Side-chain edits in a minibinder against an MmcQ/YjbR family protein

The starting design is a helical minibinder of 69 residues, modelled with its first and third helices lying against a largely helical face of an MmcQ/YjbR family DNA-binding protein from a Chloroflexota bacterium. All structures and binding effects described here are computed, and none is measured.

Target sequence: MTDRSNGHGPSDLAAAVELAVAGLDDVERREAESAVEFARAGRVFAVVEGQSASYRLTPAVARAALGTPDTTPSQRGSDWVTFRPLTLDRFALDRAIAWLESAWRKAAT

Starting binder sequence: DEEFEEIIEIFYIIFFVLYDEERELGEKNNKSPDKLFKFLLKLLEKLEEGYEKNDESFLEVFFKLLKKI

This is the structural model for those sequences.
Amino acid sequence: MTDRSNGHGPSDLAAAVELAVAGLDDVERREAESAVEFARAGRVFAVVEGQSASYRLTPAVARAALGTPDTTPSQRGSDWVTFRPLTLDRFALDRAIAWLESAWRKAAT
Amino acid sequence: DEEFEEIIEIFYIIFFVLYDEERELGEKNNKSPDKLFKFLLKLLEKLEEGYEKNDESFLEVFFKLLKKI
Repeated sequence: MTDRSNGHGPSDLAAAVELAVAGLDDVERREAESAVEFARAGRVFAVVEGQSASYRLTPAVARAALGTPDTTPSQRGSDWVTFRPLTLDRFALDRAIAWLESAWRKAAT
Repeated sequence: DEEFEEIIEIFYIIFFVLYDEERELGEKNNKSPDKLFKFLLKLLEKLEEGYEKNDESFLEVFFKLLKKI
């Protein structure tokens, strides 16, 4: 079993999030010991850790997200959702990117 | 607020119905429904924002969407 958390293709959740972040304005990237944090105007809106991504979402969007597969409430706060896809297919990628963009929009306020 | 919660519940049900249909269609037709999912999220955000600003027009947008479904 060989697990490389630093995958390089767009089929890797972390790589997909990093690529999507590159298309967003005003994102501050901060690398910590086990996670990469993305912030806008000092407000962290997404965190990638291992094979999961966590997003700070509005209450309505968070509720909708928690109704989809591979999502759980996050210990980061009541408005945070953790996404850990078992299979990183096109739908998992679409959800990951859509939530990233939604979190980025929320961080503006 | 109780009215907004009911609106969110209805949107939540519609959201999952459309999500499941797009997932099944994408798998069968080898197509990606990425734009629909992003659109639904933006619409949900706008409905939420309109409610917070007490803008009754958000209800008209929501019901127009329902008629198209």

On binder helix 1, E5 and E9 form salt bridges with target R63, while Y12, F15, F16 and Y19 cover the target from R63 to P69. On helix 3, F37, L41 and L44 meet a patch including target A60, V61, A98 and W99. Around them, binder K38 pairs with target E101, E45 with R105, and E48 hydrogen-bonds to T58 and the backbone of A60. Throughout, residues numbered 58 or higher belong to the target and lower ones to the binder. Each variant is compared with its parent, the best design up to that point.

The variant F16L/R23L/L41Y sharply reduces predicted binding and yields no reliable complex. In the parent, F16 rests on target G67 and T68, R23 on F91, and L41 on A98. Lost surface or crowding by the tyrosine could be responsible, but the edits cannot be separated.

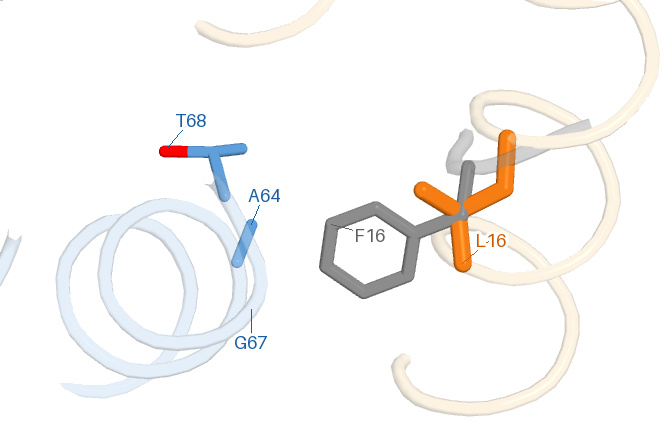
F16L near target A64, G67 and T68, overlaid on the parent's pose, with the old side chain gray, the new one orange and target residues blue. Only one of the repeated predictions is pictured each time, with dashes for its possible hydrogen bonds; the text follows the consensus of the predictions, so the two can differ.

F37V underperforms badly in silico, leaving the binder without a dependable placement. The parent's phenyl ring, on helix 3, spans target A98, W99 and the side chain of R95. Valine is also hydrophobic, but is probably too short to cover this surface.

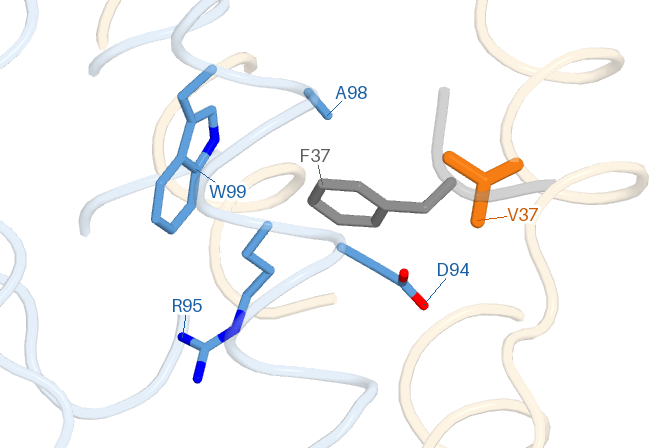
F37V overlaid on the parent's pose, beside target D94, R95, A98 and W99.

With L41I, predicted binding is improved, and the edit is carried forward. Leucine touches target A98, whereas isoleucine touches V61, suggesting that branching nearer the backbone fits this nonpolar patch better. Helix 1 also adjusts: I8 reaches A60 and Y12 gains a hydrogen bond to the G67 backbone, although E9 loses its salt bridge.

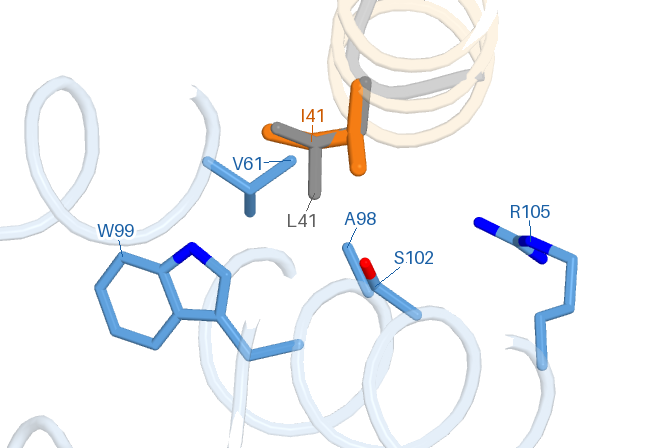
L41I among target V61, A98, W99, S102 and R105.

Y12I leaves predicted binding essentially unchanged and is not adopted. The helix 1 tyrosine hydrogen-bonds to the backbone of target R63 and G67, while isoleucine simply lies against R63 and A64. That packing, together with a restored salt bridge from E9 to R63, may offset the lost hydrogen bonding.

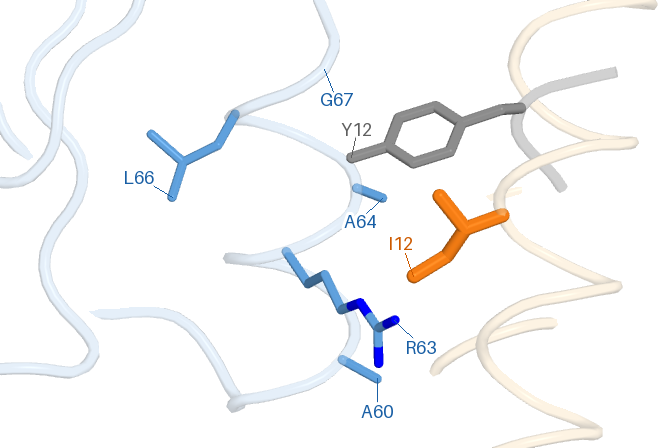
Y12I beside target A60, R63, A64, L66 and G67.

For I41A, predicted binding is greatly reduced, and no credible pose emerges. A methyl group presumably cannot reach target V61 as isoleucine does, leaving a gap in the middle of the interface.

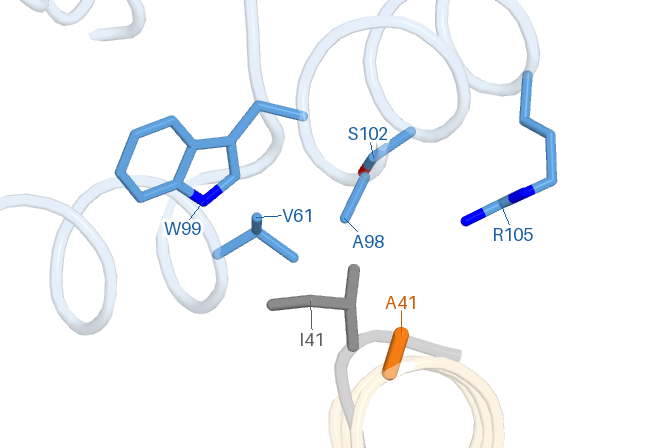
I41A overlaid on the parent's pose, with target V61, A98, W99, S102 and R105.

F11R strongly underperforms the parent in silico. F11, on helix 1, contacts target A64, and the arginine variant cannot be placed with confidence. A charge is likely to be poorly accommodated against this small nonpolar residue, and the nearby target R63 may repel it.

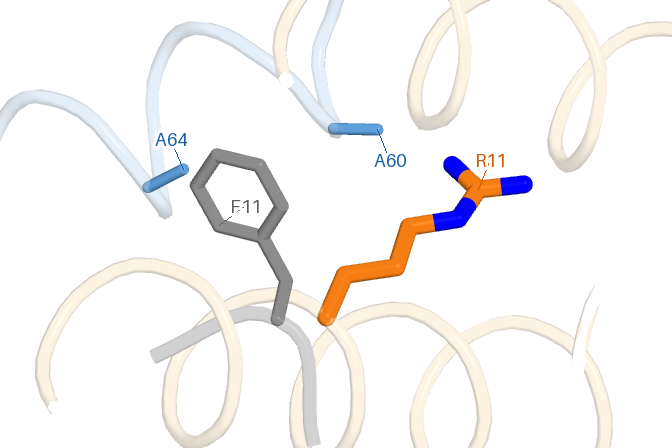
F11R next to target A60 and A64.

E45I likewise brings a large reduction in predicted binding, with no settled binding mode. The helix 3 glutamate accepts a hydrogen bond from target S102 and forms a salt bridge with R105. Isoleucine can do neither, which suggests that this site needs a polar, preferably acidic, partner.

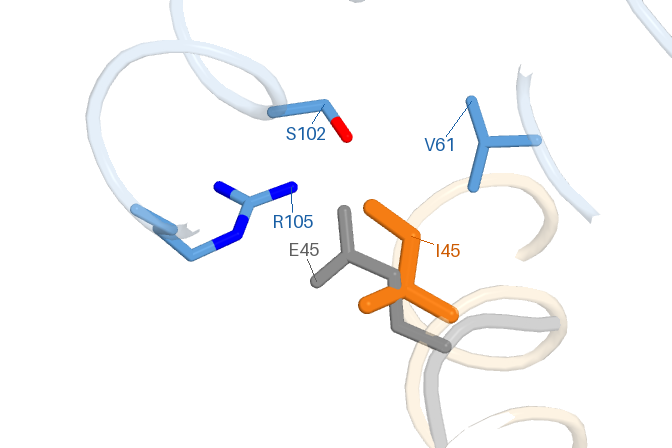
E45I overlaid on the parent's pose, near target V61, S102 and R105.

N30F/S32K/E48D outperforms the parent by a wide margin in silico, and all three edits are retained. Position 30, on helix 2, has no persistent target contact before or after, and the loop edit at 32 gives up a hydrogen bond to target R90. D48 preserves the glutamate's hydrogen bonding to T58 and the A60 backbone while adding close contact with T58 and P59. Elsewhere, F4 reaches R63 and Y19 reaches R90. The shorter acid may seat helix 3 more snugly, though this variant alone cannot assign credit.

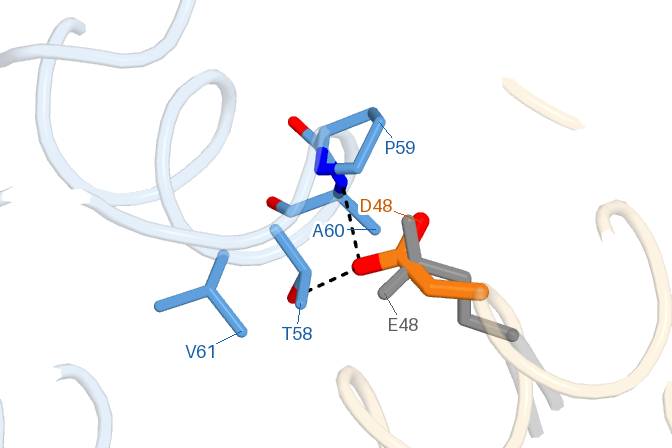
E48D beside target T58, P59, A60 and V61.

I41D greatly reduces predicted binding, and the modelled complex becomes unreliable. Aspartate replaces a hydrophobic contact to target V61 with a carboxylate that is probably costly to bury. Taken with the alanine result, this points to a need for nonpolar bulk at position 41.

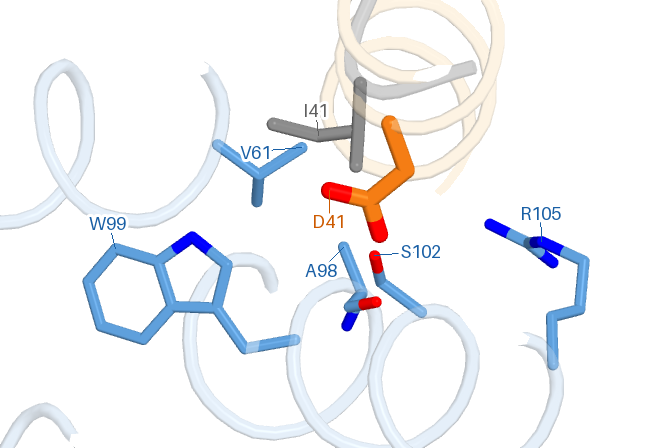
I41D overlaid on the parent's pose, among target V61, A98, W99, S102 and R105.

The reversion D48E underperforms markedly in silico. Glutamate still hydrogen-bonds to target T58 and the A60 backbone, but no longer touches P59. On helix 1, F4 leaves R63, and Y19 loses both its contact with R90 and a hydrogen bond to D94. This variant isolates position 48 and shows that the parent depends on aspartate, plausibly because an extra methylene shifts the whole binder.

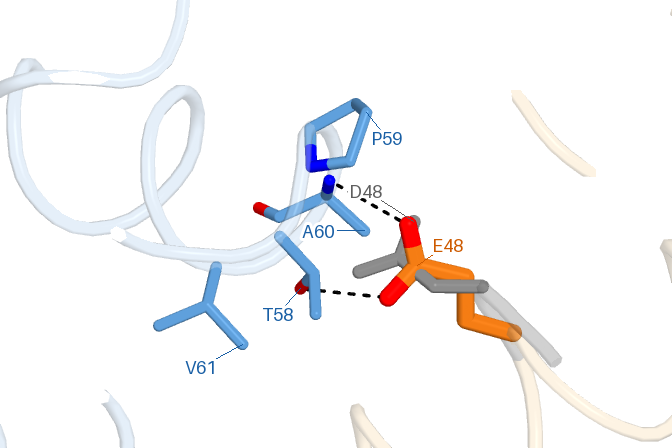
D48E beside target T58, P59, A60 and V61.

Predicted binding is much reduced for D34K/K42H/D48V, which has no trustworthy pose. In the parent, D34 only grazes target D94, and K42 lies against the similarly charged R105. Relieving these like-charge pairings might be expected to help, but valine cannot reproduce the hydrogen bonding of D48. That loss is a plausible cause, although the other edits may contribute.

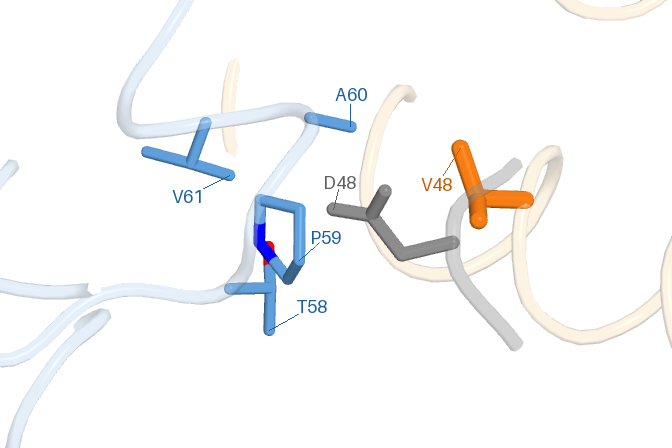
D48V with target T58, P59, A60 and V61.

Y12E/P33Y/L44F also underperforms severely in silico. E12 trades the tyrosine's backbone hydrogen bonding for a salt bridge with target R63. Y33 contacts F91, where proline only brushes R90 and D94, and F44 extends the leucine's contact with A60 and V61 to A64. Meanwhile, F4 separates from R63 and Y19 from R90 and D94. The new contacts seem to come at the expense of the overall fit, but no single edit can be blamed.

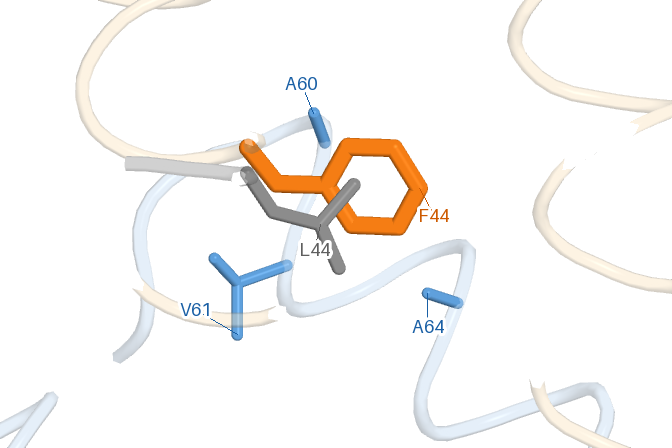
L44F against target A60, V61 and A64.

I14K improves predicted binding and joins the parent. Neither residue at this helix 1 position makes a lasting contact with the target, and the only interface difference is that K38 stops packing against target E101. The contacts do not explain the gain; lysine may simply suit a solvent-facing position better.

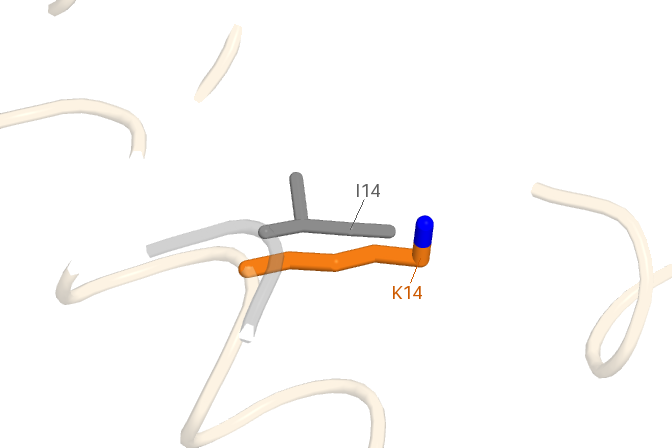
I14K, with no target residue close enough to be drawn.

With K38R, predicted binding is substantially reduced. Arginine keeps the salt bridge to target E101 but packs against that residue instead of A98, and Y19 loses contact with R90. Charge alone is therefore insufficient here, and the slimmer lysine may fit better alongside A98.

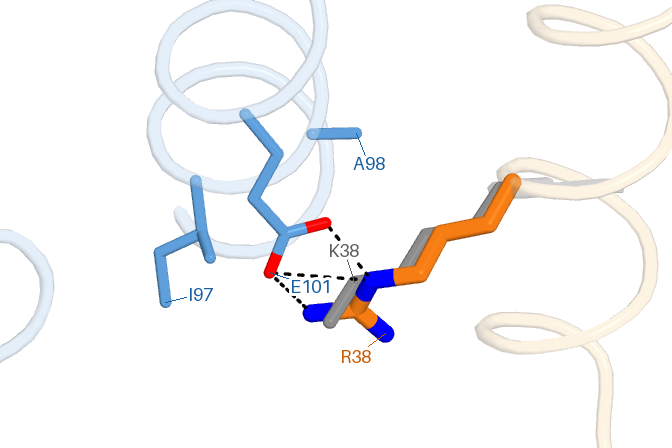
K38R near target I97, A98 and E101.

E22Q falls far below the parent in predicted binding. Neither side chain at this helix 2 position steadily touches the target, yet Y19 loses R90 and F37 loses F91, while F16 gains P69. Removing the charge may act indirectly, but the local contacts offer no explanation.

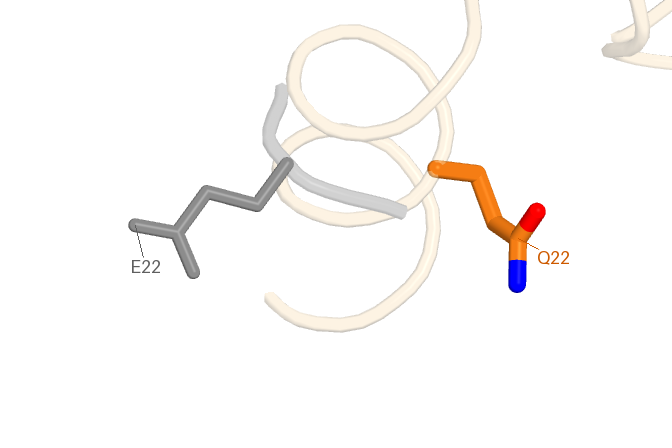
E22Q, with the parent overlaid on the variant's pose and no target residue close enough to be drawn.

I8L underperforms considerably in silico. On helix 1, isoleucine contacts target A60, R63 and A64, whereas leucine retains R63 and A64 but misses A60. Since the side chains are isomers, shape is the likely cause, echoing the preference at position 41.

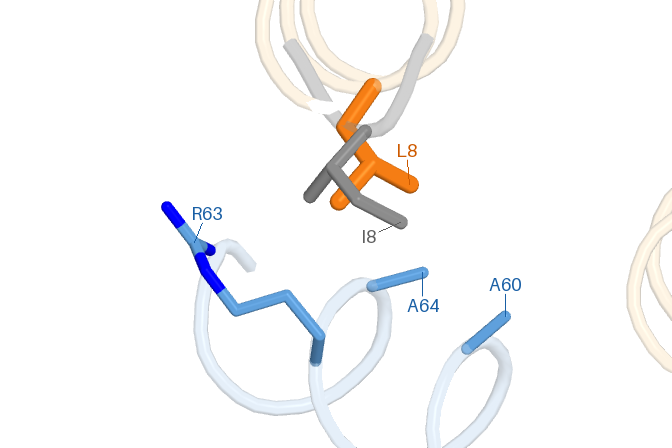
I8L beside target A60, R63 and A64.

For F4Y, predicted binding is heavily reduced. Near the start of helix 1, phenylalanine lies against target A60 and R63. Tyrosine adds a hydrogen bond to the A60 backbone but loses R63, and farther away Y19 loses R90 and F37 loses F91. Accommodating the hydroxyl appears to disturb more packing than the new bond is worth.

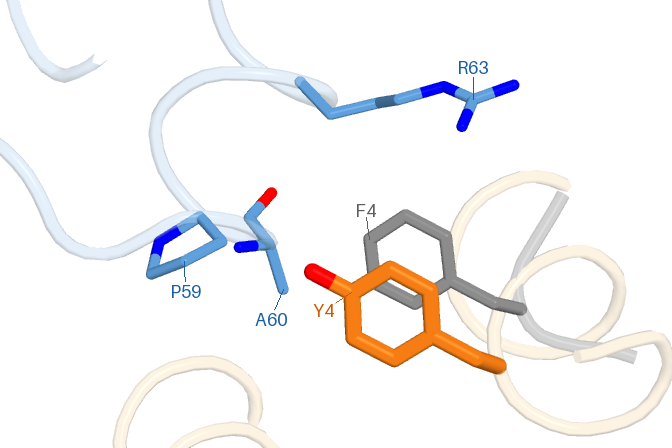
F4Y near target P59, A60 and R63.

The best design overall carries I14K/N30F/S32K/L41I/E48D. Its interface is modelled with confidence, and it far outperforms the starting design in silico.

Final binder sequence: DEEFEEIIEIFYIKFFVLYDEERELGEKNFKKPDKLFKFLIKLLEKLDEGYEKNDESFLEVFFKLLKKI

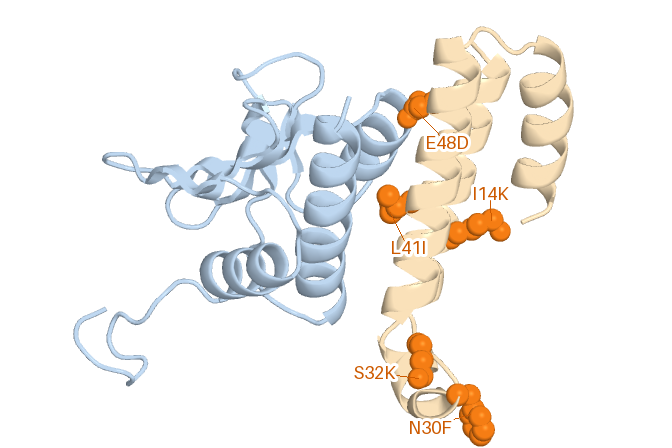
The final complex, with the target pale blue, the binder pale orange and side chains that differ from the start shown as orange spheres.

The predictions favor closely fitted hydrophobic side chains over the target's small nonpolar residues: F4 and I8 around A60 and R63, F11 rather than arginine near A64, and I41 against V61. They also favor a large ring at binder position 37, spanning target F91, D94, R95 and A98. Polar partners border this core, with the short acid D48 at target T58 and the A60 backbone, E45 at S102 and R105, and K38 at E101. Binder Y19 contacts target R90 in the best design and loses it in several weaker variants, although its role is not tested directly. Position 12 tolerates isoleucine, and away from the interface the predictions prefer K14 and E22.

Edits to avoid are those that shrink positions 37 or 41, put charge at 11 or 41, or make 45 nonpolar. Conservative replacements also call for caution, since F4Y, I8L, K38R and D48E all keep much of the original chemistry yet greatly reduce predicted binding. On this target, the predictions favor precise side-chain length and shape over simply adding a hydrogen bond or more bulk.